Side-chain swaps in a nanobody against a DUF2750 protein

The target is the DUF2750 domain-containing protein of Planctobacterium marinum.

Target sequence: MDKNIQDLLNQPAEQRYNYLINQVKQHQQIWILADDVGAVMFNSEQEDCIGIWPDEAMAQLWCTDDWDHCKPMPITIDKWLKDWIPGLEEDEVSILVMPDSNDEGVVVEPWELAERLK

Starting nanobody, numbered sequentially like the target: QVQLVESGGGVVQTGDSLMLSCTVSGHIFSEYSSGWFRQTPRKQREFVAAITLKDGDTIYGNSVKGRFTVSRDNAKNMVYLRMNSLKPEDTAVYFCAVGRLTIVGGILLYNWLYWGQGTQVTVSS

Computed backbone of the complex, before any changes:
Amino acid sequence: MDKNIQDLLNQPAEQRYNYLINQVKQHQQIWILADDVGAVMFNSEQEDCIGIWPDEAMAQLWCTDDWDHCKPMPITIDKWLKDWIPGLEEDEVSILVMPDSNDEGVVVEPWELAERLK
Amino acid sequence: QVQLVESGGGVVQTGDSLMLSCTVSGHIFSEYSSGWFRQTPRKQREFVAAITLKDGDTIYGNSVKGRFTVSRDNAKNMVYLRMNSLKPEDTAVYFCAVGRLTIVGGILLYNWLYWGQGTQVTVSS
Repeated sequence: MDKNIQDLLNQPAEQRYNYLINQVKQHQQIWILADDVGAVMFNSEQEDCIGIWPDEAMAQLWCTDDWDHCKPMPITIDKWLKDWIPGLEEDEVSILVMPDSNDEGVVVEPWELAERLK
Repeated sequence: QVQLVESGGGVVQTGDSLMLSCTVSGHIFSEYSSGWFRQTPRKQREFVAAITLKDGDTIYGNSVKGRFTVSRDNAKNMVYLRMNSLKPEDTAVYFCAVGRLTIVGGILLYNWLYWGQGTQVTVSS
């Protein structure tokens, strides 16, 4: 059954964060945006972030305008915790969770997200 | 003021080698990783090569792997692209870029911040 995706995206950033956590635990994967070069980082106040989404459909909605060259890419929760979290910590890349149409969402440190996913 | 200036382009024959250079403003050079892109009139800009600031790791596009080499000269604030075994399909405007690059999970994470004006490379049959 299709949920109202637009209503979900209109929820406050903290509720979208909680939604993402629940969906990632259930489906055992996180979605990012990638192209033929690699994965795109976002710049927020001179800090690099990587965006994450709970499923392909949500990530695909972001692949418009300046991002129309990107495609959703899944990362298993095991690979995320084992390979991605340590690398993001080392390189001081933050995580932007389910950004809305104004590019706003909860920004968390990689270790904080990892704790929520245990 | 940020400046990236490419040089070394020109007309060459199939099989020739050519080296492109990019002069980068000093403080920008020491803060960012570097890369090369190319573009023909009817195609999207294609990734060619990148070299990370931190470890000097290099990454190449599939169409140039084994033929092109990217490098940095920290004393001169320059980024180089040595192109060997050139083919007509390498004909393009080549752009230097700098930005934030890292490798996580075996994948390049990037944010390209500044771009040069480009230099034309033409490879004749």

All structures described here, and every gain, loss or tie, are computed estimates rather than measurements.

The first candidate carries Y110H/N111R in the nanobody's CDR3 loop and is more likely to bind, by the model, than the starting design. His110 keeps the tyrosine's hydrogen bond to target Asp35 and its backbone hydrogen bonds to Ala39 and Met41, on a target strand. Asn111 only grazed the target, whereas Arg111 lies along Met41, Phe42 and Asn43 and forms a salt bridge with Asp48. That added reach and charge could explain the gain, but this comparison cannot separate the swaps. Both are carried into the working design.

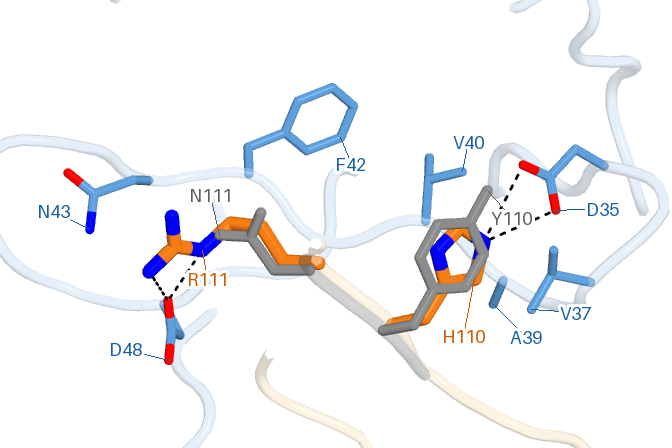
Y110H/N111R near target Asp35, Val37, Phe42 and Asp48, with old side chains in gray, new ones in orange and target residues in blue. Throughout, dashed lines are the polar contacts of just the one model drawn; the text follows the consensus of the predictions, so the two can differ.

G105R, also in CDR3, scores far below the working design. Gly105 sat lightly beside target Lys79, Asp83 and Trp84, and the arginine makes a salt bridge with Asp83. However, nanobody Val104 loses contact with target Leu88, and nanobody Arg100 with Met41 and the backbone of Asp91. Glycine allows backbone bends that other residues resist, so the loop may need that freedom more than an extra charge pair. Gly105 stays.

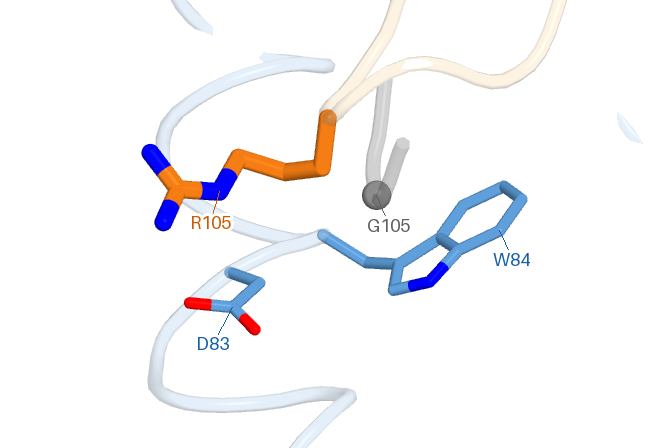
G105R beside target Asp83 and Trp84.

With L109V, the predicted chance of binding is essentially unchanged. Valine touches target Ala39, Met41 and Trp84, just as leucine did. This nonpolar patch seems to accept either greasy side chain, and the working design keeps leucine.

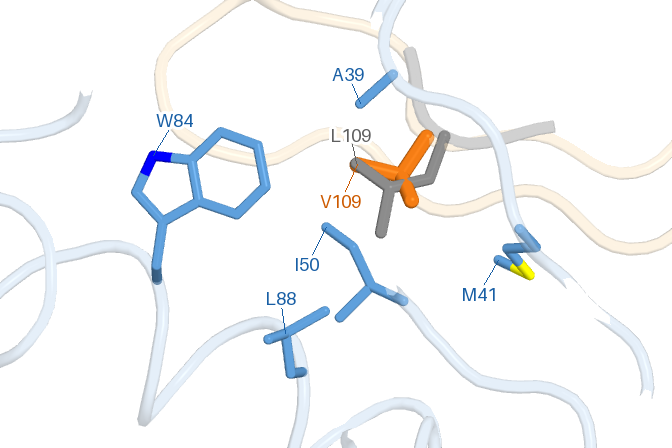
L109V among target Ala39, Met41, Ile50, Trp84 and Leu88.

The next candidate, V104S, is less likely to bind, by the model. Nanobody Val104 rests on a target helix at Trp84, Gly87 and Leu88, but serine retains only Trp84. A small polar side chain probably covers too little of this hydrophobic surface, and the swap is dropped.

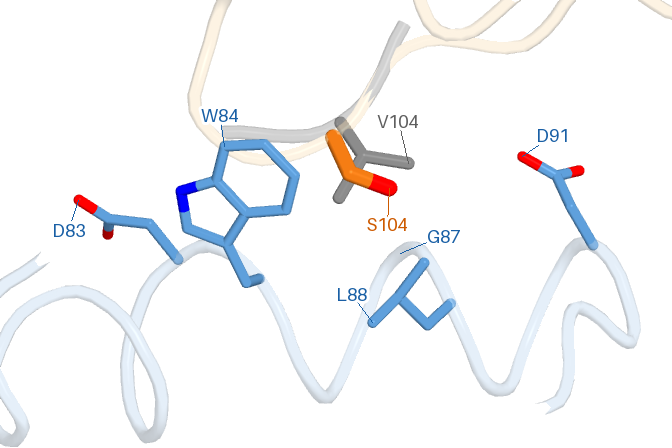
V104S facing target Trp84, Gly87 and Leu88.

R111Q scores below the working design. Glutamine only brushes target Met41, Phe42 and Asn43, and without a charge it cannot keep the salt bridge to Asp48. Nanobody Arg100 also loses its contacts with Met41 and the Asp91 backbone. Since His110 is unchanged, this comparison shows that the arginine contributes in its own right, and it stays.

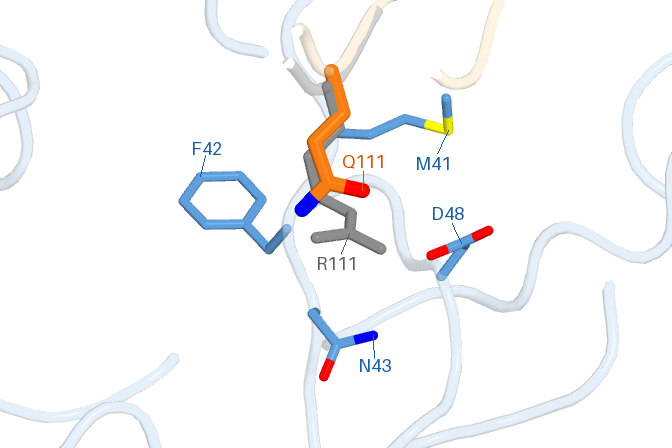
R111Q near target Met41, Phe42, Asn43 and Asp48.

V104Y makes binding less likely in the model. Tyrosine preserves valine's contacts with target Trp84, Gly87 and Leu88 and adds hydrogen bonds to Asp91 and the Gly87 backbone. Elsewhere in the loop, Arg100, Ile107 and Leu109 lose contact with target Met41, Ala39 and Trp84, respectively, although Leu109 picks up Val40. The large ring may unsettle its neighbors by more than its hydrogen bonds repay, and it is not kept.

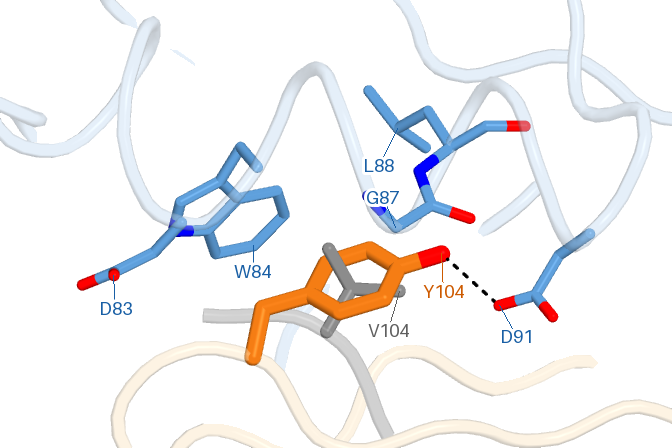
V104Y with target Trp84, Gly87, Leu88 and Asp91.

At the same position, V104I scores above the working design. Isoleucine holds valine's place on target Trp84, Gly87 and Leu88 and extends to Asp83. In CDR2, nanobody Lys54 gains a hydrogen bond to the backbone of target Glu90, while nanobody Asp55 comes near that residue's like charge. Some CDR3 contacts slip here too, so such losses alone do not decide an outcome. Taken with serine and tyrosine, the result suggests that the helix suits a branched aliphatic side chain of moderate size. Ile104 joins the working design.

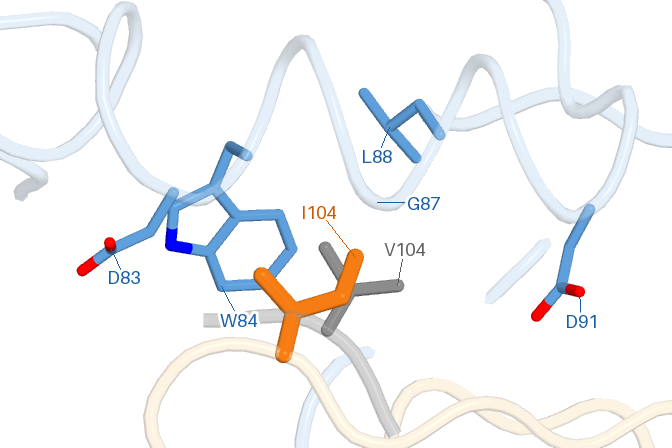
V104I against target Asp83, Trp84, Gly87 and Leu88.

L101V, in CDR3, is less likely to bind, by the model. Neither side chain engages the target much: leucine skims Asp91 and valine skims Met41. Nanobody Lys54 loses its hydrogen bond to the Glu90 backbone, and nanobody Ile107 leaves Gly38. The direct contacts do not explain the drop, which may reflect a change in loop shape. Leu101 remains.

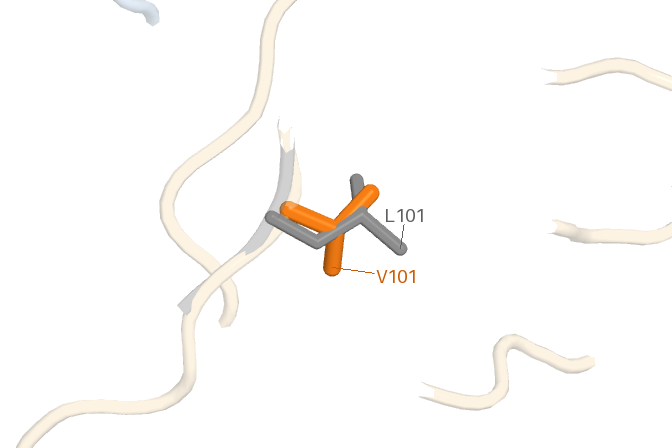
L101V, with no target residue near enough to be drawn.

The candidate with W112F scores above the working design. Both aromatic side chains make only glancing contact with target Val37, so the contacts offer no explanation. The smaller ring might fit better within the nanobody, but that is conjecture. Phe112 is carried forward.

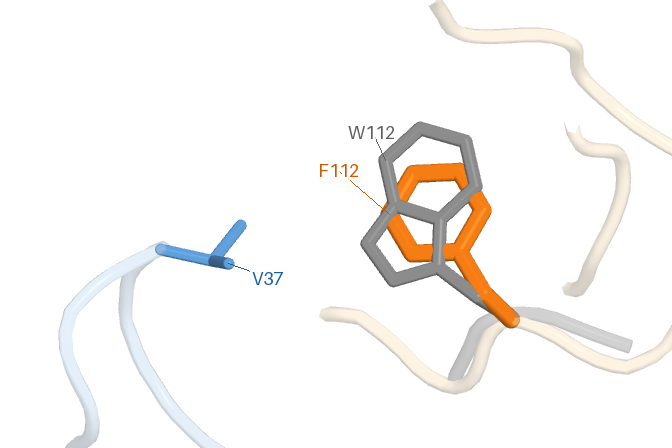
W112F near target Val37.

L109D leaves the nanobody far less likely to bind, by the model. In the working design, Leu109 nestles against target Ala39, Val40, Met41 and Ile50. Aspartate finds no lasting contact, and the nanobody docks differently. Burying a charge among nonpolar groups means shedding water without gaining a partner, which plausibly explains why valine is tolerated here and aspartate is not. The swap is discarded.

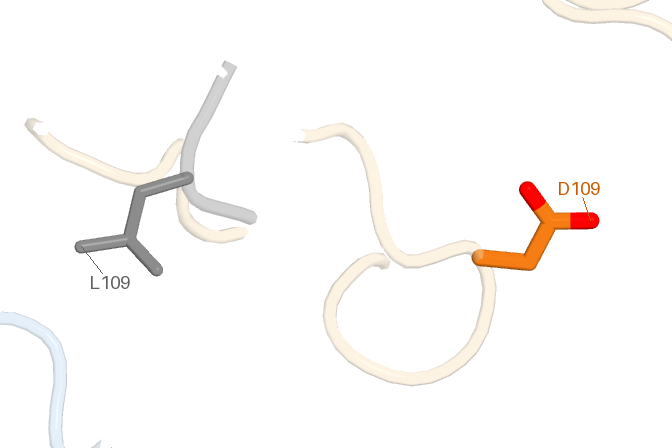
L109D, with the previous nanobody overlaid on the new pose and no target residue near enough to be drawn.

K54R/R100H, which alters CDR2 and CDR3 together, scores about level with the working design. Arg54 keeps the lysine's hydrogen bond to the backbone of target Glu90, but its salt bridge is with Asp91 instead of Glu90. His100 still lies against target Met41 and Asp48, with a hydrogen bond to Asp48 replacing the arginine's salt bridge. Each swap may be harmless, or their effects may cancel. Lys54 and Arg100 are retained.

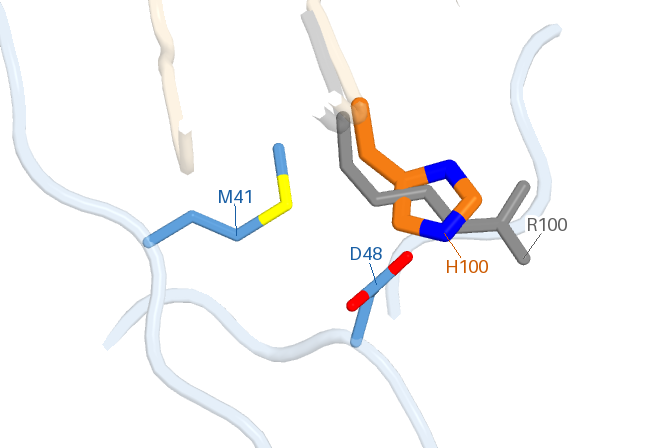
R100H, one swap of the pair, beside target Met41 and Asp48.

L108F/L109D scores far below the working design. The model cannot place this nanobody reliably, so no new contacts can be read from it. Previously, Leu108 made a backbone hydrogen bond with target Ala39, and Leu109 covered the adjoining nonpolar patch. Aspartate alone was already very costly, so the result says little about phenylalanine. Neither swap is kept.

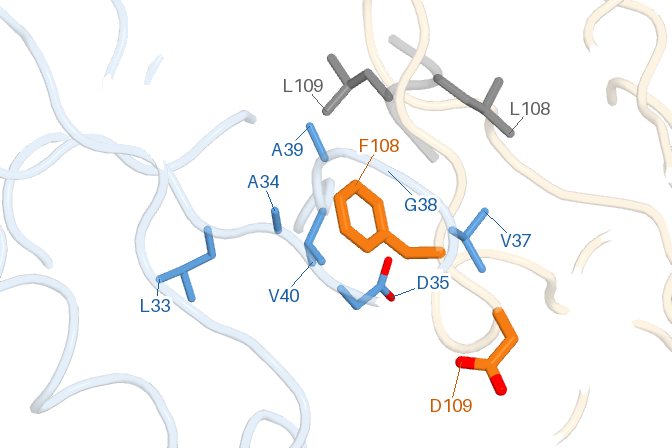
L108F/L109D overlaid on the earlier design's pose, near target Asp35, Val37, Gly38, Ala39 and Val40.

With L108R, the model finds binding less likely. Arginine preserves the backbone hydrogen bond with target Ala39 and adds a hydrogen bond to the backbone of Val37. Farther away, nanobody Lys54 loses its bond to the Glu90 backbone, and nanobody Arg100 packs less closely against Asp48. A small shift across the interface may outweigh the local gain, though the cause is uncertain. Leu108 stays.

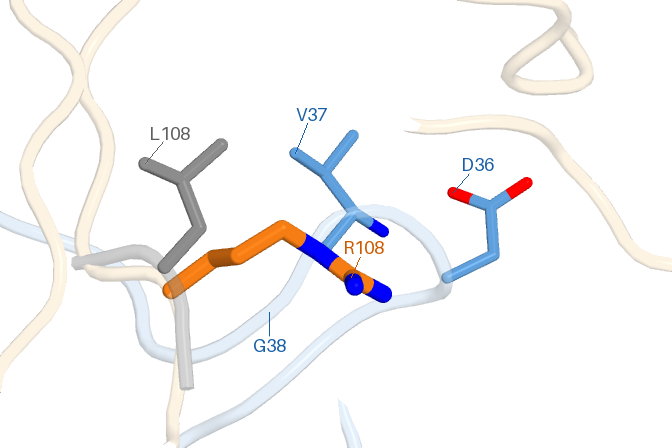
L108R alongside target Asp36, Val37 and Gly38.

The R111Y candidate scores below the working design. Tyrosine still leans on target Met41 and Asn43 but gives up Phe42 and the salt bridge with Asp48. Glutamine and tyrosine differ greatly in shape, yet both are neutral and both fall short, which points to the value of a positive charge within reach of Asp48. Arg111 is retained.

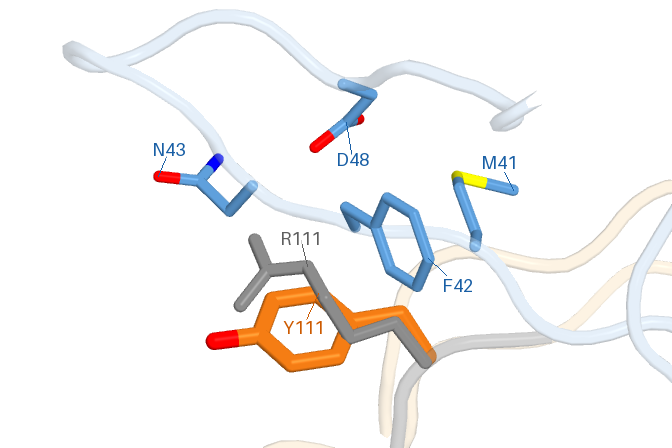
R111Y with target Met41, Phe42, Asn43 and Asp48.

H110W is much less likely to bind, by the model. Of histidine's contacts, tryptophan keeps only target Val37, losing Gly38, the hydrogen bond to Asp35 and the backbone bonds to Ala39 and Met41. Nanobody Arg100 and Leu109 lose packing as well. Tyrosine and histidine both supported the backbone pairing, so the broader double ring probably pries the loop off the target strand. His110 remains.

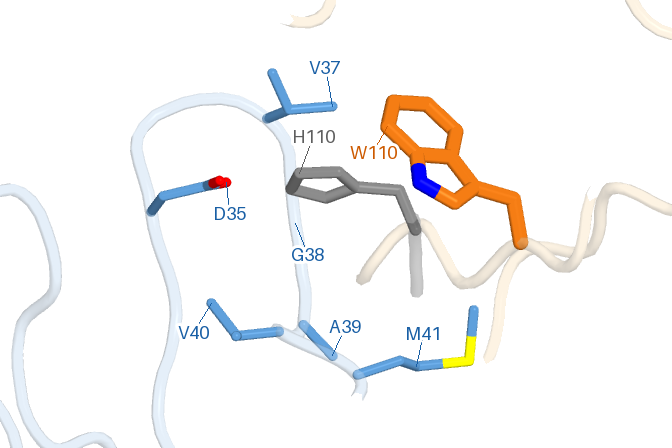
H110W near target Asp35, Val37, Ala39 and Met41.

I107G scores below the working design. Nanobody Ile107 bridges target Gly38, Met73 and Trp84, whereas glycine has no side chain and makes no stable contact. Nanobody Ile104 also loses Asp83. Leaving this hydrophobic surface uncovered, perhaps with a floppier loop, likely accounts for the decline, and Ile107 is kept.

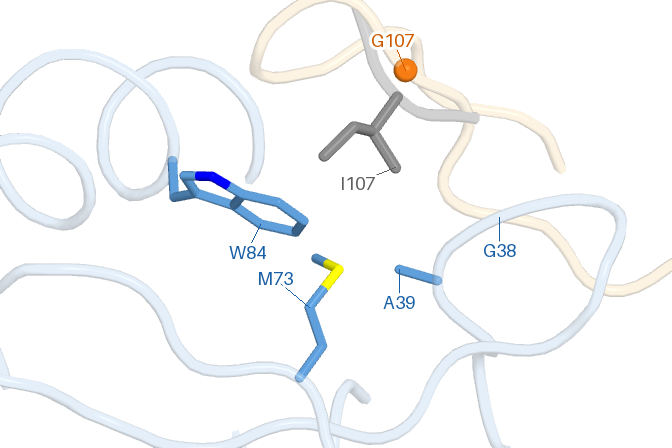
I107G facing target Gly38, Ala39, Met73 and Trp84.

The best design overall carries V104I/Y110H/N111R/W112F. It scores far above the starting nanobody, and its interface is predicted with confidence.

Final sequence: QVQLVESGGGVVQTGDSLMLSCTVSGHIFSEYSSGWFRQTPRKQREFVAAITLKDGDTIYGNSVKGRFTVSRDNAKNMVYLRMNSLKPEDTAVYFCAVGRLTIIGGILLHRFLYWGQGTQVTVSS

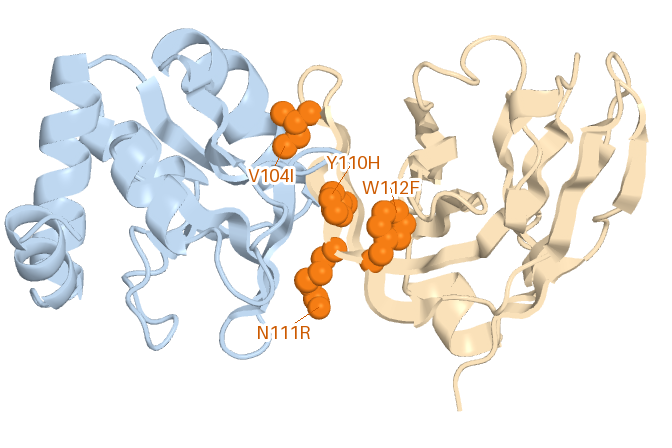
The final complex, with the target in pale blue, the nanobody in pale orange and side chains that differ from the start as orange spheres.

For this target, the predictions favor a CDR3 that pairs its backbone, at positions 108 and 110, with target Ala39 and Met41, and that covers the nearby hydrophobic surface with aliphatic side chains. Isoleucine is preferred at 104 against the Trp84 helix, isoleucine at 107 against Met73 and Trp84, and leucine or valine at 109 against Ala39 and Met41. Polar contacts complete the site, with histidine at 110 bonding to target Asp35 and arginine at 111 pairing with Asp48. Nanobody Lys54, Arg100 and Thr102 meet target Glu90, Asp48 and Asp91, respectively, while framework Phe37 and Phe47 rest on target Val37, though none was tested alone.

The predictions also favor keeping Leu101, Gly105 and Leu108 and using Phe112, whose side chains add little direct contact. They weigh most heavily against aspartate at 109, tryptophan at 110 and arginine at 105, and also against serine or tyrosine at 104, glycine at 107 and the neutral replacements tried at 111. An added hydrogen bond or salt bridge does not by itself improve predicted binding, and should be judged by what happens to the rest of the interface.